The binder in this design run covers a mixed surface on a DUF3467 domain-containing protein from unclassified Candidatus Bathyarchaeota. The patch takes in strands bearing charged and nonpolar side chains, a methionine-rich stretch of helix, and loops with aromatic rings and several prolines.

Target sequence: MAFKMGRAKMKVEKSPDFKRIYVTGAYGVHNPYDFRLGFYRDDMEFDEEVMMGRAPPTVRREIVIEIVLPPSAAKILAEQLSRAVKDYEAKYGKIPLPPTPERRTPEGMFA

Starting design, an 86-residue minibinder: MSPEEEKELLKELKKIVRRLIRIIEKFLARQPRDENAVRNGKMILRALKKALKSGDAEAVAGLVKAAKYLVPFLRQIHPEKMAGLQ

Nothing here has been tested at the bench: the structures and the changes in binding are all computed. Each variant is compared with the working design, the best one up to that point. Mutations are always in the binder, and target residues are marked as such. The starting design cannot be placed on the target with confidence, so its contacts are unknown.

## Positions 44 and 66

What happens with leucine in place of Ile44, in helix 2, and glycine in place of Ala66, in helix 3?

Result: The pair is predicted to weaken binding, and the pose stays uncertain. Glycine tends to loosen helices, but the two effects cannot be separated.

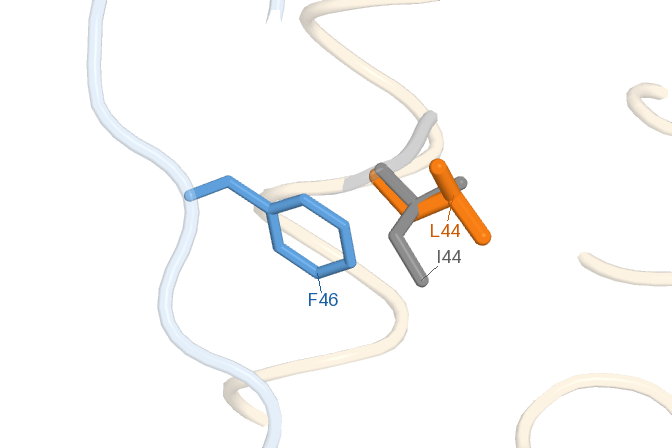
Leucine in place of Ile44 near target Phe46, with the old side chain gray, the new one orange and the target blue. Dashes in these pictures mark polar contacts in a single prediction; the description keeps to bonds found in a majority of the models.

## Positions 65 and 70

How does helix 3 take threonine in place of Lys65 together with aspartate in place of Leu70?

Result: Weaker binding is predicted, again with no reliable pose. Both newcomers are poorer helix formers, and either could be responsible.

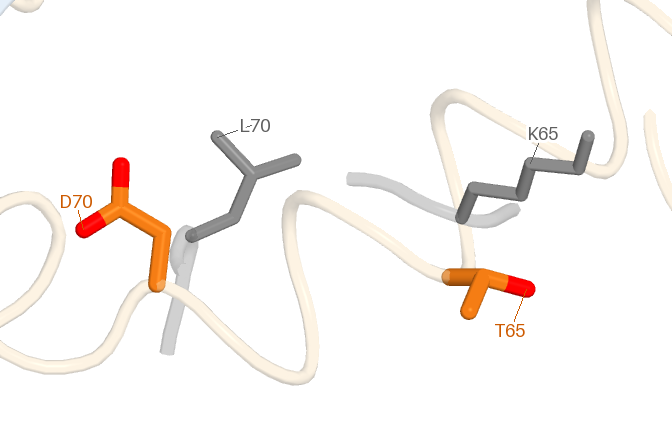
Threonine in place of Lys65 and aspartate in place of Leu70.

## Proline at 70

What about proline in place of Leu70, with no other mutation?

Result: This variant is predicted to weaken binding, and its placement is unresolved. Proline lacks the backbone hydrogen that a helix uses for bonding, so it may distort helix 3.

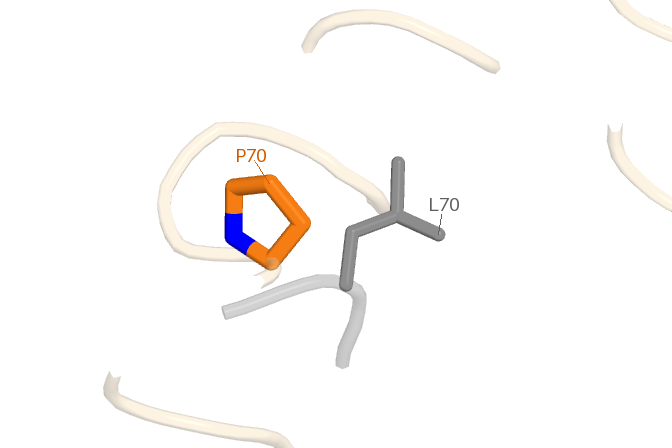
Proline in place of Leu70.

## Isoleucine at 70

Isoleucine has the same atoms as leucine but branches nearer the backbone. How does isoleucine in place of Leu70 fare?

Result: Predicted binding weakens. There is no dependable pose to inspect, but shape may matter here as well as greasiness.

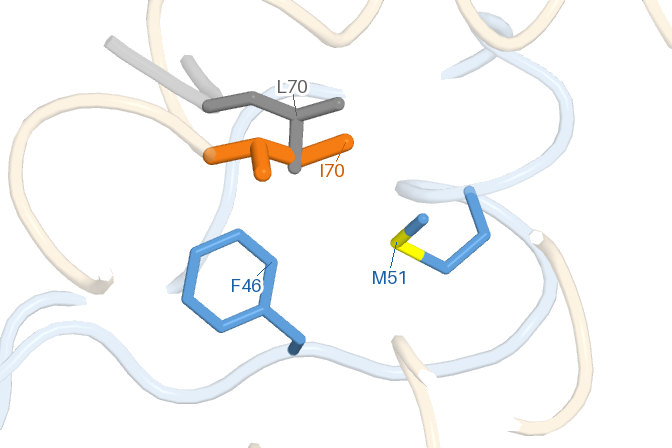
Isoleucine in place of Leu70, with target Phe46 and Met51.

## Positions 44 and 62

What does extra bulk do, with tryptophan in place of Ile44 and leucine in place of Gly62 in helix 3?

Result: Together they are predicted to weaken binding. Either might crowd its neighbors, though the still uncertain pose cannot confirm that.

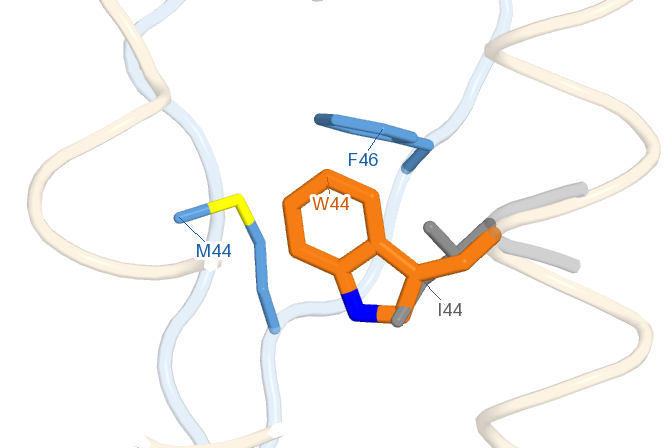
Tryptophan in place of Ile44, with target Met44 and Phe46.

## Position 47

How does helix 2 respond to valine in place of Ala47?

Result: Binding is expected to weaken, and the binder still finds no settled position. Valine is bulkier and less suited to helices, and either trait could be the cost.

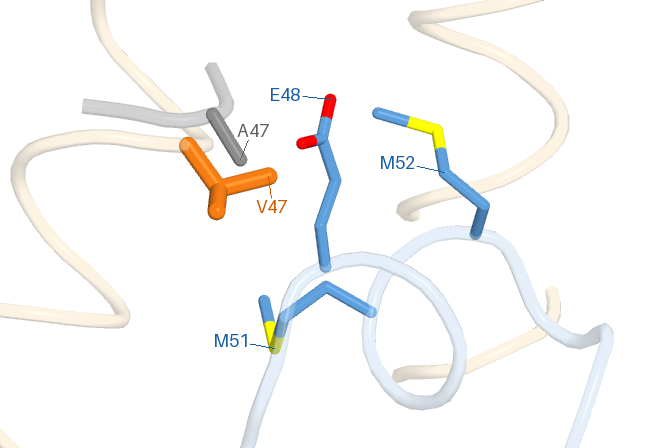
Valine in place of Ala47, with target Glu48, Met51 and Met52.

## Position 41

Does it matter if helix 2 has alanine in place of Gly41?

Result: Predicted binding is essentially unchanged, and the pose remains in doubt. Alanine often steadies a helix, but no benefit shows, so the starting design stays as the working design.

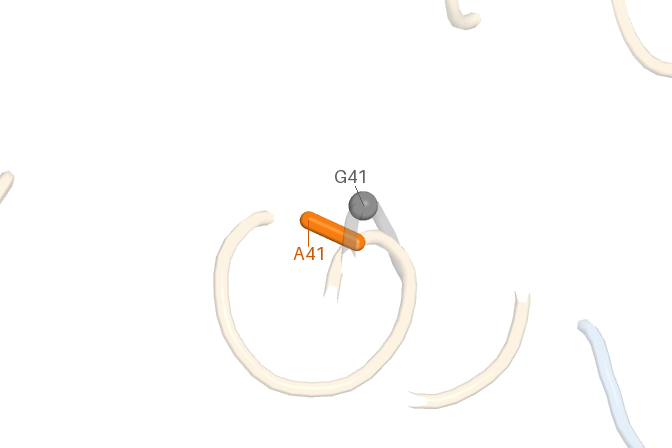
Alanine in place of Gly41.

## Proline at 15

What follows from proline in place of Lys15, in helix 1?

Result: The mutation is predicted to strengthen binding greatly, and this variant becomes the working design. There is now a pose to read, yet Pro15 makes no consistent contact with the target. Any effect is presumably indirect, and the contacts do not explain it.

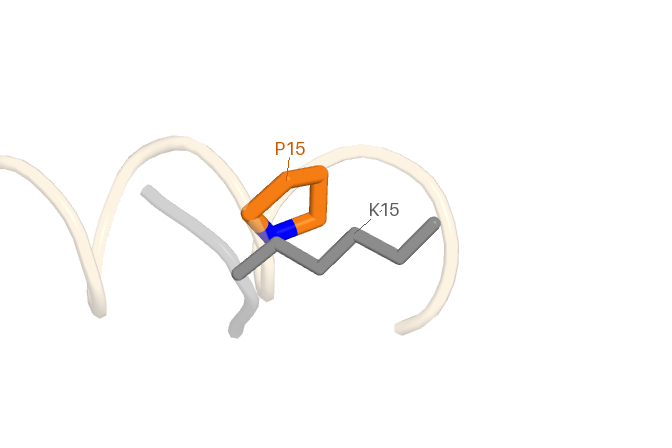
Proline in place of Lys15, with the old binder laid onto the new pose.

## Arginine at 34

Asp34, in a binder loop, rests against target Tyr22. What does reversing its charge do, with arginine in place of Asp34?

Result: A large loss of binding is predicted. The binder shifts, and Arg34 finds no lasting partner. Its neighbor Arg33 also leaves target Tyr22, while Asn36 trades a hydrogen bond to the backbone of target Asp42 for one to target Asp43. A long, positive side chain probably fits poorly where a short acid sat.

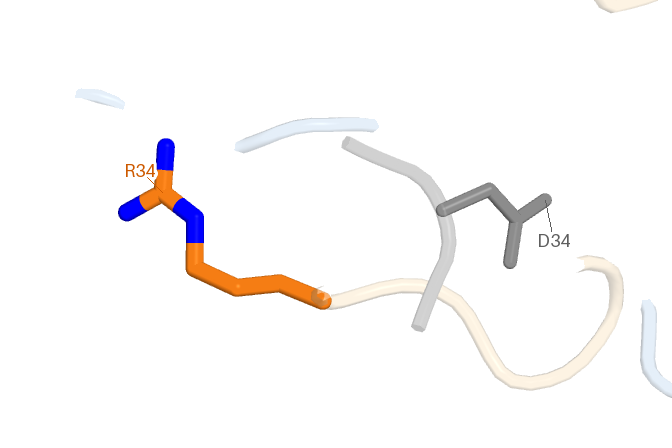
Arginine in place of Asp34.

## Leucine at 34

And how does the same spot against target Tyr22 take leucine in place of Asp34?

Result: This is predicted to weaken binding, though less severely. Leu34 keeps target Tyr22 and reaches target Arg41, but Asn36 makes the same trade and Pro79 loses target Pro96. Both replacements are larger and remove the negative charge, so aspartate's size or charge likely suits this site near a target arginine.

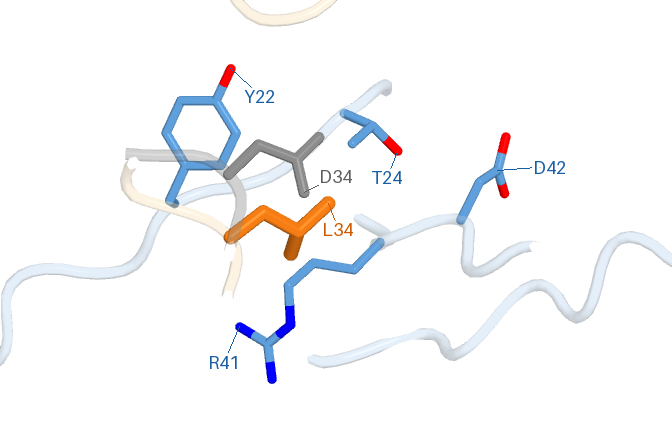
Leucine in place of Asp34, with target Tyr22, Thr24, Arg41 and Asp42.

## Position 63

Leu63 in helix 3 lies against target Met51. What comes of the smaller valine in place of Leu63?

Result: Valine is predicted to strengthen binding and joins the working design. It still touches target Met51. Meanwhile Tyr69 and Phe73 gain contact with target Met44, and Lys65 hydrogen-bonds to the backbone of target Gly53, although Ala66 and Leu85 lose contacts. The shorter side chain may let helix 3 settle more snugly.

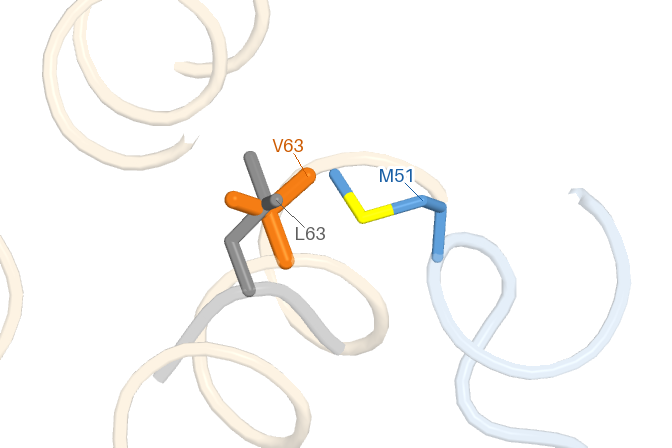
Valine in place of Leu63, beside target Met51.

## Positions 31 and 38

Neither Gln31, in a loop, nor Val38, in helix 2, touches the target consistently. What happens with lysine in place of Gln31 and isoleucine in place of Val38?

Result: Stronger binding is predicted, and both mutations are carried forward. Neither new residue engages the target, and Val63 and Lys65 give up their contact with target Met51 and hydrogen bond to target Gly53, respectively. The interface offers no explanation, and neither mutation can be credited alone.

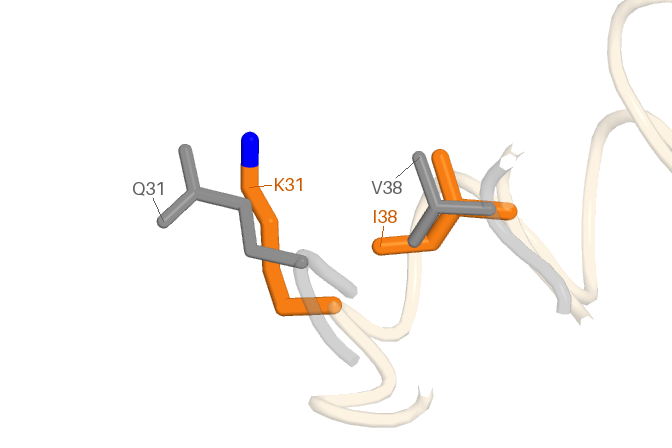
Lysine in place of Gln31 and isoleucine in place of Val38.

## Position 86

Gln86 ends the binder chain and has no regular target partner. What is the effect of asparagine in place of Gln86?

Result: Predicted binding holds about level, and the mutation is not kept. Asn86 also stays free of the target, so shortening this polar side chain probably matters little.

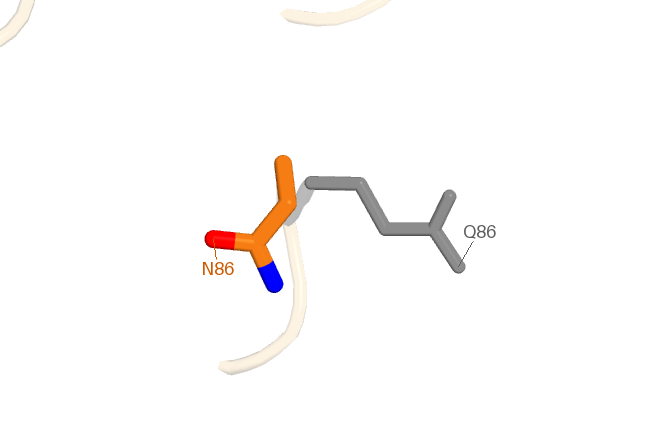
Asparagine in place of Gln86.

## Position 73

Phe73 in helix 3 lies across target Asp42, Asp43, Met44 and Val59. How does methionine in place of Phe73 compare?

Result: The swap is predicted to weaken binding. Met73 retains only target Met44; elsewhere, Asp34 loses target Thr24 and Glu80 loses target Pro96. A broad, flat ring seems to cover these strand residues in a way that a slim, flexible chain cannot.

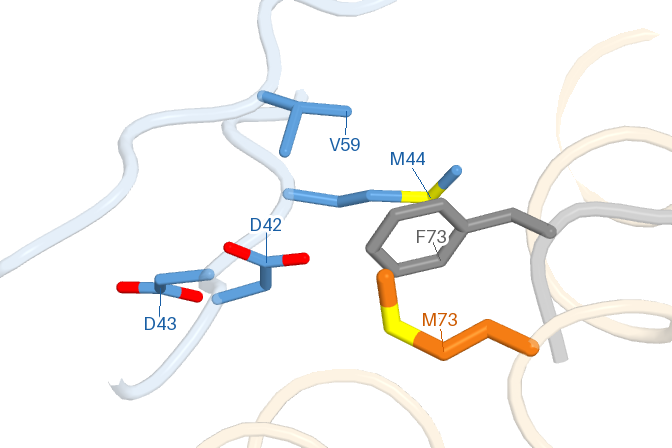
Methionine in place of Phe73, with target Asp42, Asp43, Met44 and Val59.

## Valine at 70

In the working design, Leu70 sits against target Phe46. What changes with valine in place of Leu70?

Result: Binding weakens in the prediction. Val70 still meets target Phe46, but in helix 2, Asn40 loses that ring and Met43 loses target Met51. As the isoleucine variant also suggests, leucine's shape and comfort in a helix probably help organize this nonpolar cluster.

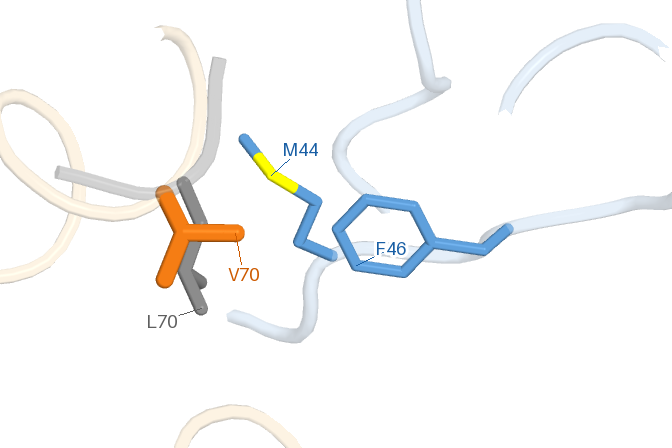
Valine in place of Leu70, with target Met44 and Phe46.

## Lysine at 15

Pro15 has no stable contact with the target. What does restoring the original residue do, with lysine in place of Pro15?

Result: Little change in binding is predicted, and the working design keeps proline. Lys15 makes no steady contact either, though Met43 loses target Met51. The proline's large earlier benefit apparently depends on context, and the mutations adopted since may make it dispensable.

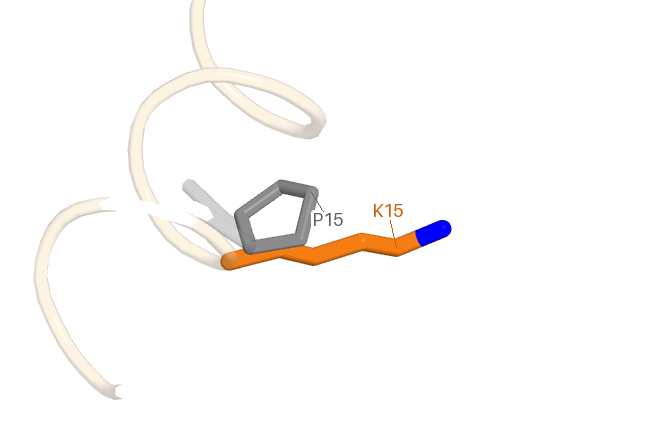
Lysine in place of Pro15.

## Positions 12 and 86

Glu12 in helix 1, like Gln86, has no regular partner on the target. What about lysine in place of Glu12, along with asparagine in place of Gln86?

Result: The pair leaves predicted binding much as it was and is not adopted. Asp34 loses target Thr24, but neither new residue engages the target, which may be why the charge reversal is tolerated.

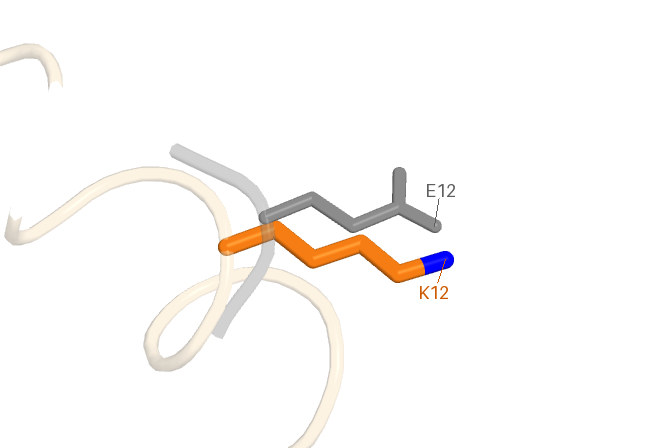
Lysine in place of Glu12.

## Position 80

Glu80, in the loop after helix 3, leans on target Pro96. What happens with lysine in place of Glu80?

Result: This mutation is predicted to weaken binding sharply. The binder moves, leaving Lys80 just grazing target Tyr92, while Asp34 loses target Thr24 and Phe73 loses target Val59. Glutamate may help set the pose, though it has no salt bridge to the target that would account for so large an effect.

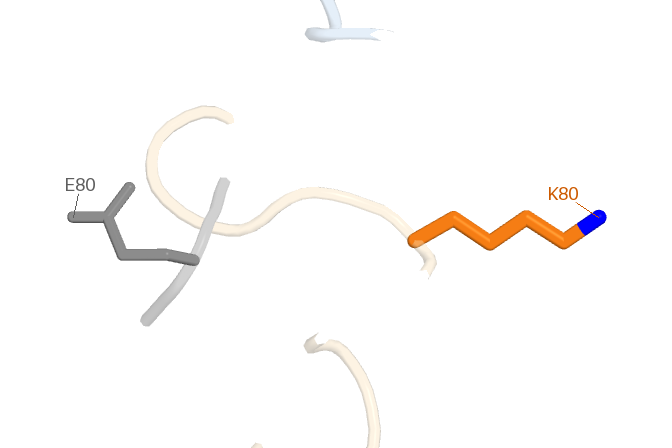
Lysine in place of Glu80, with the old binder laid onto the new pose.

## Lysine at 70

What if the residue against target Phe46 carries a charge, with lysine in place of Leu70?

Result: Far weaker binding is predicted, and the binder can no longer be placed reliably. Burying a charge in a nonpolar cluster is costly, which is the likely cause.

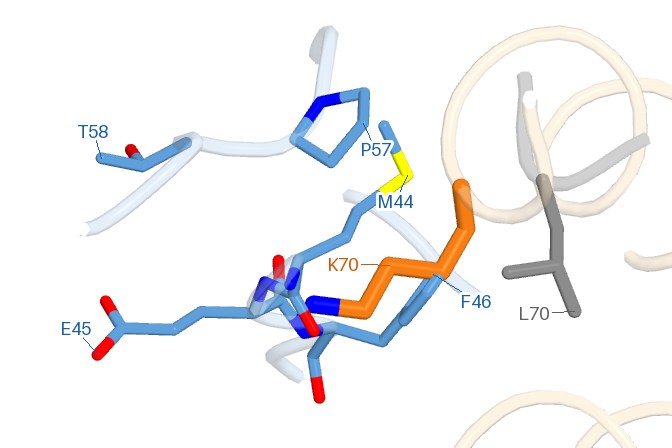
Lysine in place of Leu70, laid onto the earlier pose, with target Met44, Glu45, Phe46, Pro57 and Thr58.

## What this target wants

The best design has proline in place of Lys15, lysine in place of Gln31, isoleucine in place of Val38 and valine in place of Leu63. It is predicted to bind far more strongly than the start, with a confidently modelled interface.

Final design: MSPEEEKELLKELKPIVRRLIRIIEKFLARKPRDENAIRNGKMILRALKKALKSGDAEAVAGVVKAAKYLVPFLRQIHPEKMAGLQ

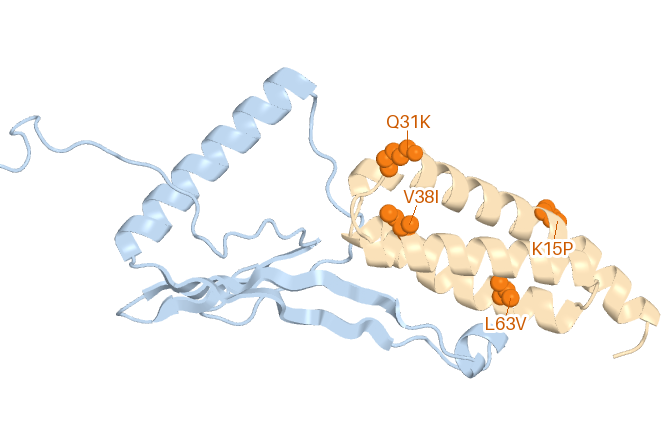
The final complex, with the target pale blue, the binder pale orange and the side chains that differ from the start as orange spheres.

None of the retained mutations steadily touches the target in this design, so original residues carry the interface. The predictions favor a nonpolar center, with binder Met43, Ile44 and Ala66 against target Phe46 and Met51. Leu70 also meets target Phe46, and leucine does better there than every alternative tried. Alongside, aromatic rings cover target Met44: Phe73, preferred over methionine, and Tyr69, which extends to target Pro56 and Pro57.

Polar side chains on helix 2 complement the target's acidic strand, although their roles are not probed by mutation. Arg39 forms a salt bridge with target Asp43, Asn40 hydrogen-bonds to that residue and the backbone of target Met44, and Asn36 bonds to the backbone of target Asp42.

In the binder's loops, the predictions favor acids: Asp34 against target Tyr22 and Thr24, and Glu80 against target Pro96, beside Pro79 on the target's proline-rich loop. They argue against positive charge at 34, 70 or 80, against proline or branching near the backbone at 70, and against giving up the ring at 73.